Student: What surface does this minibinder cover on its target, a bacterial cyclase?

The target: MGRGRRQRTVAAIIRAAPKKKWSPPVAGAEQSIYVGVRPETLFSVITDYESYPQFLSDMEDAKVVSRDGSVVEVEFTLNLIKRVRYTLRLTEEAPNKVSWSLVEGMFKRNDGSWRLVEQPDGRTKATYRIELAVGVFLPGAIVHRLVGQTLPATLEAFRDRAEAQAIEKGPGFVDEAGSEDSP

The starting binder: DEEDEKIFEKLEKAMKKTLKEAKPEDRPDVIDFFFIIATMLFADNKEARKEYAKRIKKIVKNL

Predicted structure:
């Protein structure tokens, strides 16, 4: 007897929800890797922004332009075929999460996060998520190729950096003297 | 390789369409975006990067 009114209200809400609206192309990707360090170690590598040029091959410069507690603004300069500069505002939630949004630069939106979860075997599962709104159309085949080829290499660079630091307590300790874990 | 060429043809078509529809003030940003995408698509192949950079530059000159 009394079901028509509630059903109509739910249908109106569902019908009003935007679900298949054409909008500017948005490229999103999410990928996980396993890193042989604790979350704290990987977090320290991820948040050491000014060291990115040392291990990310296309990164020319990374400069912290402001810091207010756990909120940091970083200006990144990429040296691709052309120099590209953009500024992210990052929120650091040590040791498990870093998230960001675009302050200024080339894209209309650059949102993302790292989530770091300690595994039973002592490794960290690091999940990287990024969403770009670009203001141009990109065919899905191009997006799939970017995800399949570009993102894994970048994540491996972070993994390699973090694992190297954990072994030697920093690059300076990997020299011939780096075998001093004895006493 | 044939997969690389097919991907680049799709990128080239998307670039031409986007530039055609873009406001003149936005064209430099569109061009920069497509250079960045091409570089990322061929990150592991320096010769492919050089080839596609030349093709993008040629497309820009014909606009």
């Amino acid at each position: 007897m009394g079901r028509g009114r509630r059903q109509r209200t739910v249908a109106a809400i569902i019908r009003a929800a935007p679900k298949k609206k054409w909008s500017p192309p948005v490229a999103g990707a999410e990928q996980s890797i396993y890193v042989g360090v604790r979350p704290e170690t990987l977090f320290s590598v991820i948040t050491d922004y000014e060291s990115y040029p040392q291990f990310l091959s296309d990164m020319e410069d990374a400069k912290v332009v402001s810091r207010d507690g756990s909120v940091v603004e970083v200006e990144f300069t990429l040296n691709l075929i052309k120099r590209v500069r953009y500024t992210l505002r990052l929120t650091e939630e040590a040791p498990n999460k870093v998230s960001w949004s675009l302050v200024e630069g080339m894209f209309k939106r650059n949102d993302g996060s790292w989530r770091l979860v300690e595994q039973p075997d002592g490794r960290t599962k690091a999940t990287y998520r990024i969403e770009l709104a670009v203001g141009v159309f990109l065919p899905g085949a191009i997006v799939h190729r970017l995800v399949g080829q570009t993102l894994p290499a970048t994540l491996e660079a972070f993994r390699d950096r973090a694992e190297a630091q954990a072994i030697e307590k920093g690059p300076g300790f990997v020299d011939e003297a780096g075998s001093e874990d004895s006493p | 390789d044939e997969e690389d060429e097919k991907i680049f043809e799709k990128l080239e078509k998307a670039m031409k369409k986007t530039l055609k529809e873009a406001k003149p003030e936005d064209r430099p940003d569109v061009i920069d975006f497509f250079f960045i995408i091409a570089t990322m698509l061929f990150a592991d192949n320096k010769e492919a990067r050089k080839e596609y950079a030349k093709r993008i530059k040629k497309i820009v000159k014909n606009l």

Tutor: A largely hydrophobic patch. It includes the target's L80, I81 and M106, a loop from V134 to P139, and a helical stretch carrying I142 and L146, along with the charged D58, K82 and R145. The binder meets it mainly with its first two helices. Every structure and outcome here is computed, and none rests on a binding measurement.

Student: The first candidate is F33K. The binder's F33, in helix 2, rests against the target's F107, V134, V136 and L138. Is it a stronger binder, a weaker one, or no different?

Tutor: Stronger, by prediction, so it becomes the working design, the one further edits build on. Of those partners, lysine keeps only V136. The contacts don't explain the gain.

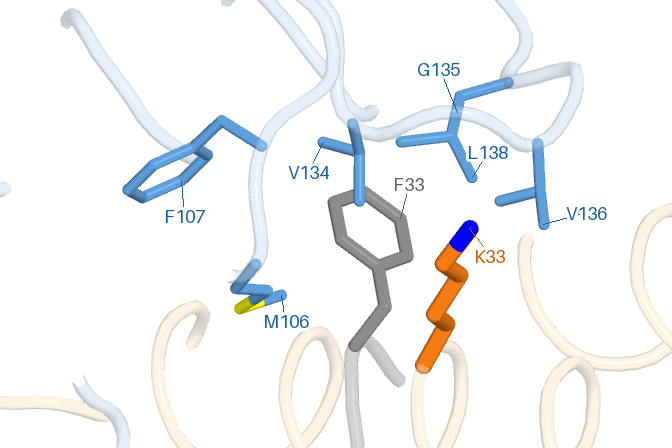
F33K beside the target's F107, V134, V136 and L138, with the old side chain gray, the new one orange and target residues blue. Each close-up shows one of several predicted models, with close polar atoms joined by dashes; the text goes by what most predictions agree on, which may be fewer bonds.

Student: Next is L41W+R49H. L41 in helix 2 lies against the target's I142, R145 and L146, and R49 in helix 3 forms a salt bridge with the target's D58. Improvement or regression?

Tutor: A large predicted regression, with no reliable binding pose. Tryptophan may be too bulky, and histidine is shorter than arginine and mostly uncharged, but either edit could be responsible.

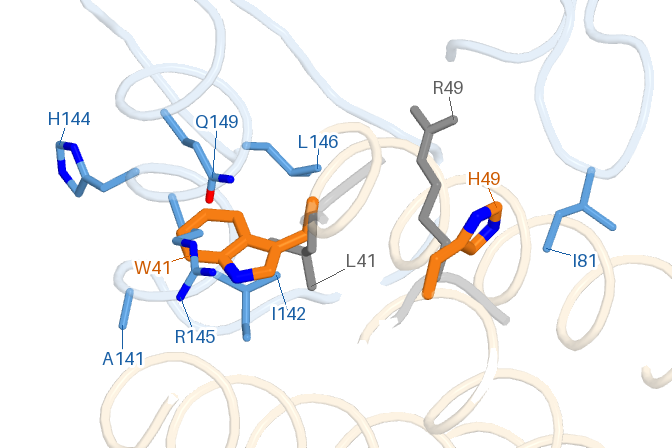
L41W+R49H laid onto the earlier design's pose, near the target's I81, I142, R145 and L146.

Student: How would you characterise T39F? That helix 2 threonine touches the target's L80 and I81.

Tutor: Predicted binding is essentially unchanged, so T39 stays. Phenylalanine meets the same residues, suggesting there is room for a ring but little to gain from one.

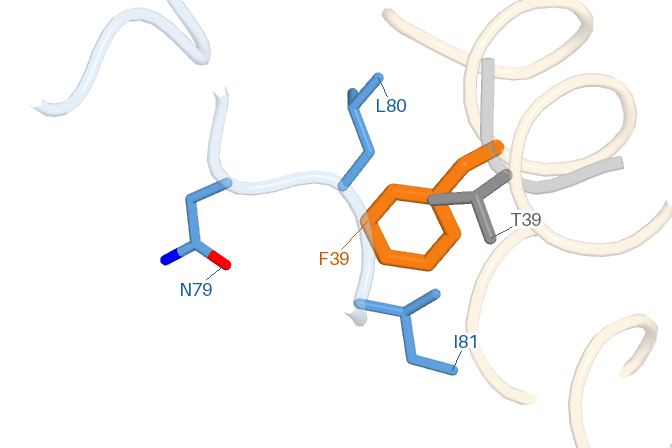
T39F with the target's N79, L80 and I81.

Student: D4G replaces the helix 1 aspartate that pairs with the target's R145. Stronger, weaker or the same?

Tutor: Weaker, as modelled. Glycine makes no lasting contact, and the binder's T39 loses the target's I81. Losing the salt bridge is the likely cost, and glycine may also loosen the helix.

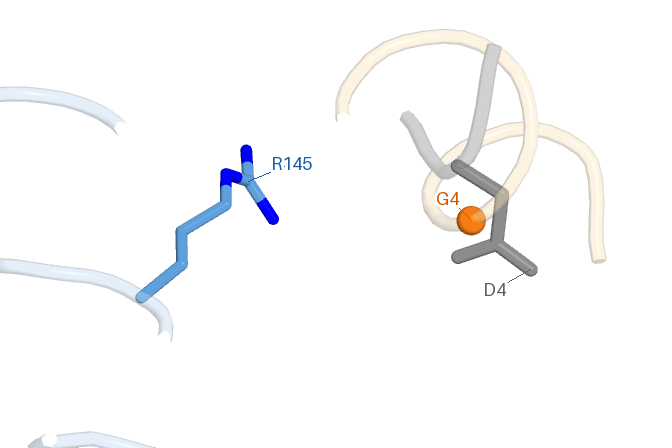
D4G with the target's R145.

Student: Does A53E improve on the working design? A53, in helix 3, only grazes the target's I81.

Tutor: It is a predicted regression. Glutamate reaches I81 and the binder's K33 picks up the target's M106, but the binder's I7 loses A141 and its T39 loses I81. A charge may be poorly suited to that hydrophobic neighbour.

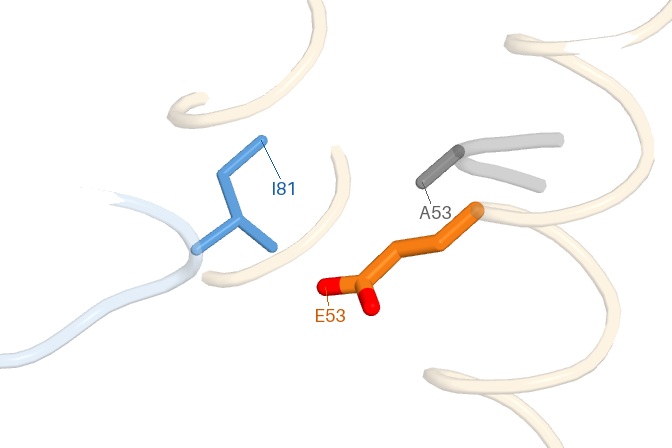
A53E with the target's I81.

Student: What is the outcome of K33Q, where the lysine leans on the target's V136?

Tutor: Binding is predicted to be impaired. Glutamine keeps V136 and hydrogen-bonds to the target's backbone at M106 and G135. The binder's D32 and I36 gain M106 and F107 respectively, while its I7 loses A141. As with phenylalanine here, more contacts don't mean a better design, and lysine's advantage remains unexplained.

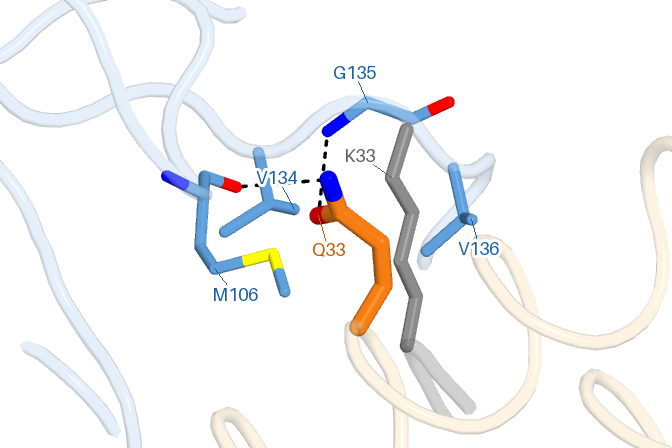
K33Q with the target's M106, G135 and V136.

Student: Now F34Y+A43S. F34 in helix 2 sits on the target's V136, and A43, in the following loop, brushes Q149 and T150. Stronger, weaker or unchanged?

Tutor: Stronger in the prediction, and both edits join K33 in the working design. Tyrosine keeps V136 and adds a hydrogen bond to the backbone of the target's F137, while serine just skims D58 and T150. The binder's A14, V30 and R49 also gain contact with F137, V136 and I81 respectively. A hydroxyl anchoring the target's loop is a plausible reason, though neither edit is seen alone.

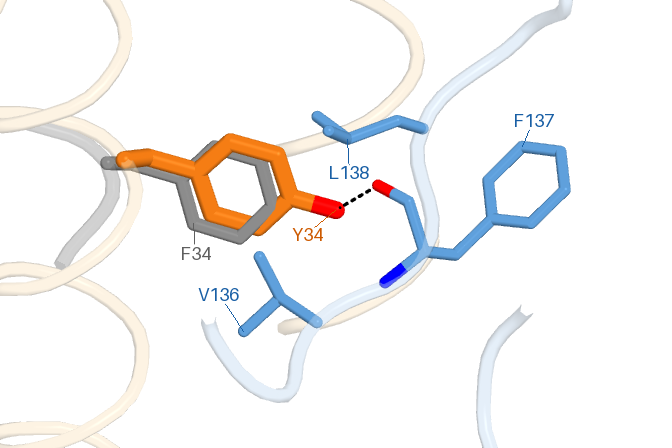
F34Y with the target's V136, F137 and L138.

Student: F35M+I37T alters helix 2, where F35 now lies against the target's I81 and K82, and I37 against V134 and L138. Improvement or regression?

Tutor: A predicted regression. Methionine finds no stable contact, and threonine keeps only L138. The binder's D32, Y34 and A53 gain contact with K82, L138 and I81 respectively, without making up for it. Lost hydrophobic packing at either edited position could be the cause.

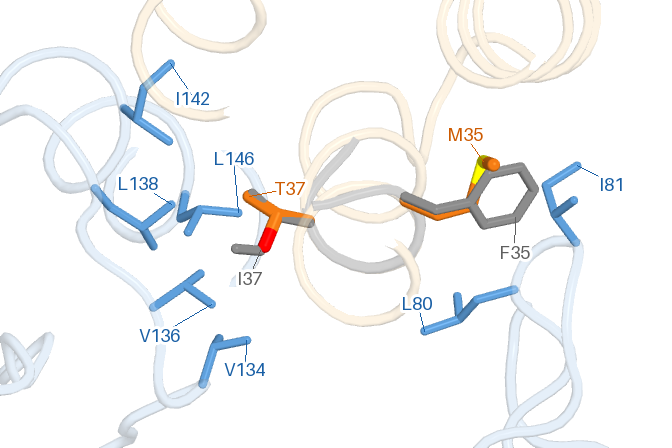
F35M+I37T with the target's L80, I81, V134 and L138.

Student: And how does F35L fare alone, replacing that ring on the target's I81 and K82?

Tutor: Modelled binding is impaired. Leucine has no persistent partner, and the binder's R49 loses I81, although its D32 settles against K82. Being hydrophobic seems insufficient without the ring's reach and flat face.

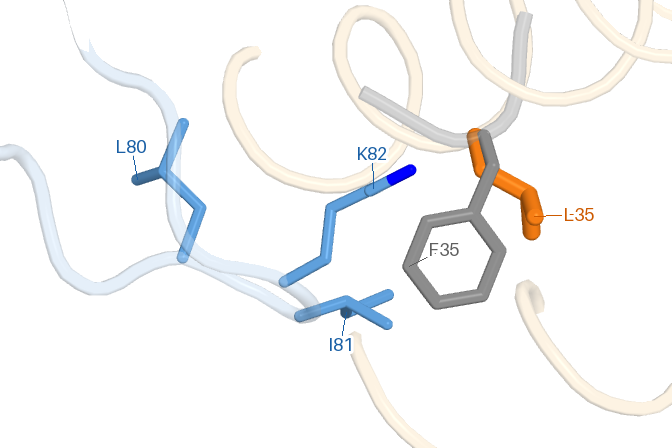
F35L with the target's L80, I81 and K82.

Student: Where would you put Y34R+F35Y: stronger, weaker or level? Y34 holds the target's V136 and the F137 backbone, and F35 covers I81 and K82.

Tutor: Far weaker, by prediction, and no dependable pose emerges. Arginine puts a charge where a ring met a hydrophobic loop, and tyrosine adds a polar group near I81. This pair alone can't divide the blame.

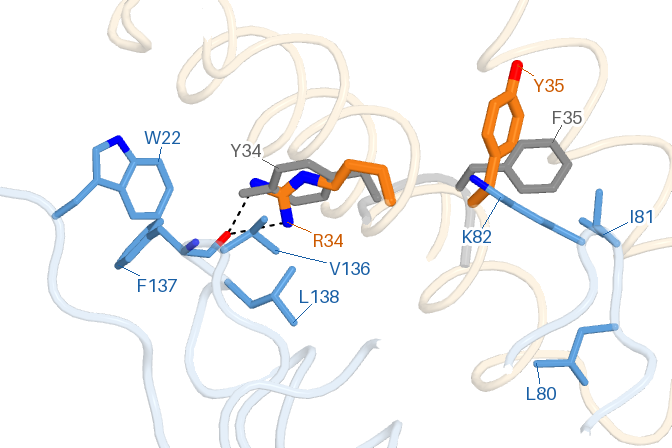
Y34R+F35Y with the target's I81, K82, V136 and F137.

Student: L11E changes a helix 1 leucine that contacts the target's I142. Is that an improvement or a regression?

Tutor: A large computed regression. Glutamate hardly reaches I142, and the binder's A14 loses the target's F137, though its K33 gains G135. A carboxylate probably pays heavily for giving up water in this hydrophobic spot.

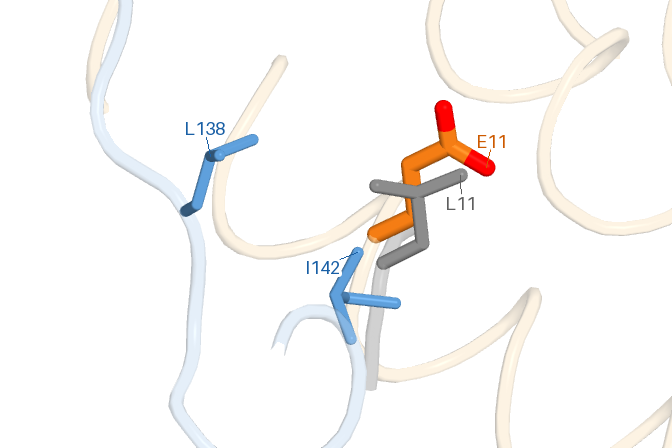
L11E with the target's L138 and I142.

Student: How would you describe F35R, at the position facing the target's I81 and K82?

Tutor: Predicted binding is severely impaired, and the binder has no convincing placement. Arginine removes the phenyl ring and may be repelled by K82.

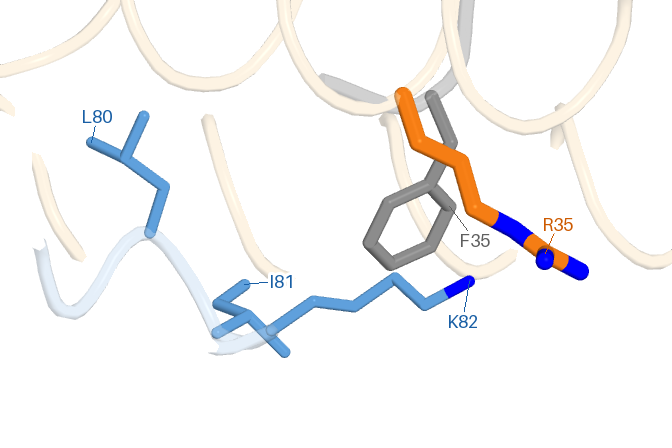
F35R laid onto the earlier design's pose, beside the target's L80, I81 and K82.

Student: And F35K, against the same I81 and K82? Stronger, weaker or no change?

Tutor: Weaker in the model, though less drastically than arginine. Lysine only grazes I81, and the binder's R49 loses its contact there. Charge may contribute, but neutral leucine also falls short, so the missing ring is the likelier shared cause.

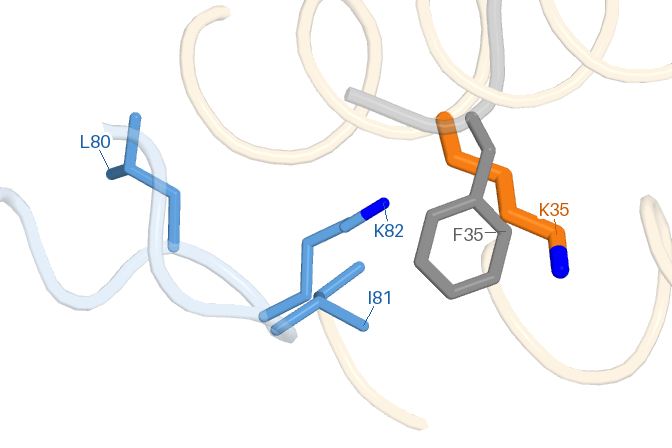
F35K with the target's L80, I81 and K82.

Student: Is F35Y by itself an improvement or a regression at that I81 and K82 site?

Tutor: A predicted regression. Tyrosine makes only faint contact with both, so its hydroxyl may keep the ring from seating well. The drop is smaller than with Y34R+F35Y, which suggests Y34R added harm there.

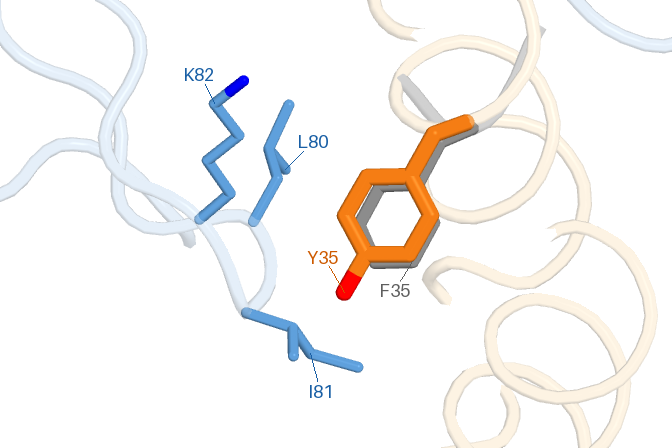
F35Y with the target's L80, I81 and K82.

Student: What about K10I? That helix 1 lysine rests on the target's A141.

Tutor: Predicted binding improves, and the edit enters the working design. Isoleucine lies against the target's P139 and I142 instead. It probably extends the hydrophobic face formed by the binder's L11 and A14.

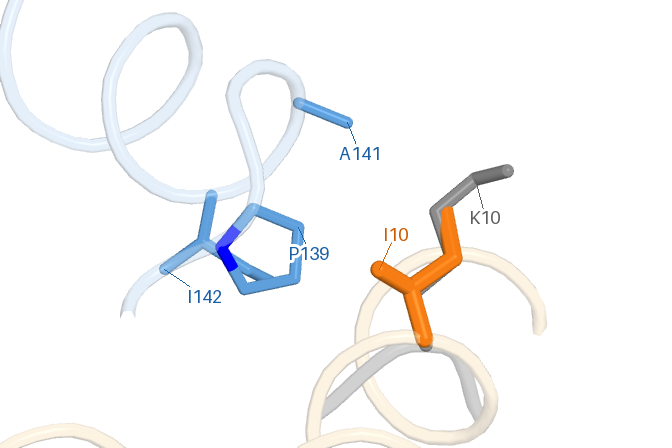
K10I with the target's P139, A141 and I142.

Student: Take K33M+S43N. K33 now touches the target's V134 and V136, close to the like-charged K108, and S43 skims D58, Q149 and T150. Stronger, weaker or the same?

Tutor: Much weaker, as predicted. Methionine keeps both valines and adds M106, asparagine only brushes T150, and the binder's I37 loses V134. Removing a like charge might seem helpful, so the contacts explain little. The result fits the earlier preference for lysine, but S43N could also be responsible.

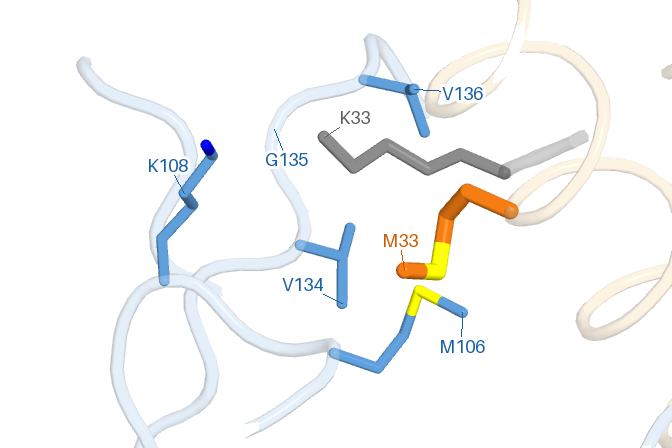
K33M with the target's M106, K108, V134 and V136.

Student: Is D32E+T39S an improvement or a regression? In helix 2, D32 forms a salt bridge with the target's K82. T39 touches L80 and I81 and hydrogen-bonds to the L80 backbone.

Tutor: A predicted regression. Glutamate keeps the salt bridge and also lies along K82. Serine shifts its hydrogen bond to the I81 backbone and touches only I81. The binder's M40 loses L80 too, while its A53 gains I81. Reduced cover of L80, which both threonine and phenylalanine reach, may be the cause, but D32E can't be excluded.

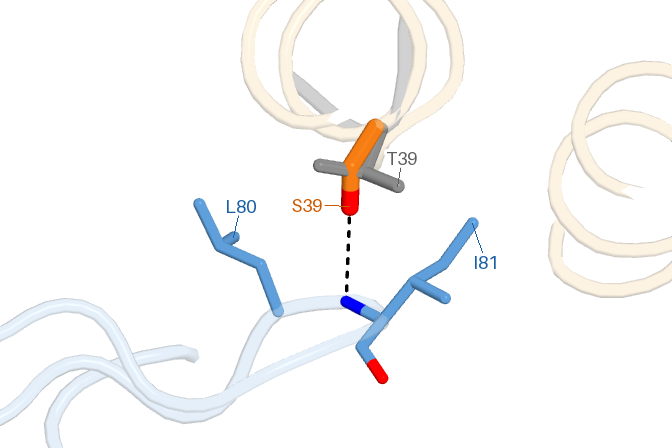
T39S with the target's L80 and I81.

Student: Which design comes out best overall?

Tutor: The one carrying K10I+F33K+F34Y+A43S. It is predicted to bind far better than the start, with a confidently modelled interface.

Its sequence: DEEDEKIFEILEKAMKKTLKEAKPEDRPDVIDKYFIIATMLFSDNKEARKEYAKRIKKIVKNL

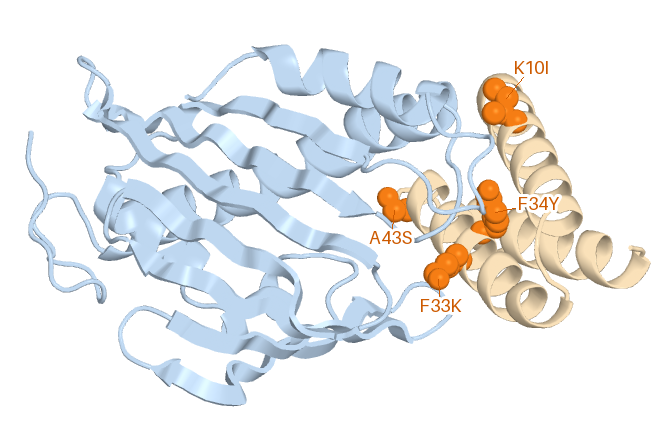
The whole final complex, with the target pale blue, the binder pale orange and the side chains that differ from the start as orange spheres.

Student: So what does this target want from a binder?

Tutor: The predictions favor hydrophobic side chains at binder positions 10 and 11, against the target's P139 and I142, and phenylalanine at 35, against I81. They favor lysine at 33, for unclear reasons, and tyrosine at 34, bonded to the F137 backbone, though its gain comes jointly with S43. The binder's I36, I37, M40 and L41 complete the hydrophobic face, but none is tested singly. Position 39 accepts threonine or phenylalanine, both reaching L80.

Around that core, the favored design keeps salt bridges from its D4, D32 and R49 to the target's R145, K82 and D58 respectively, with the clearest evidence for D4. The predictions argue against glycine at 4, glutamate at 11 or 53, glutamine at 33, and every replacement tried at 35, especially arginine.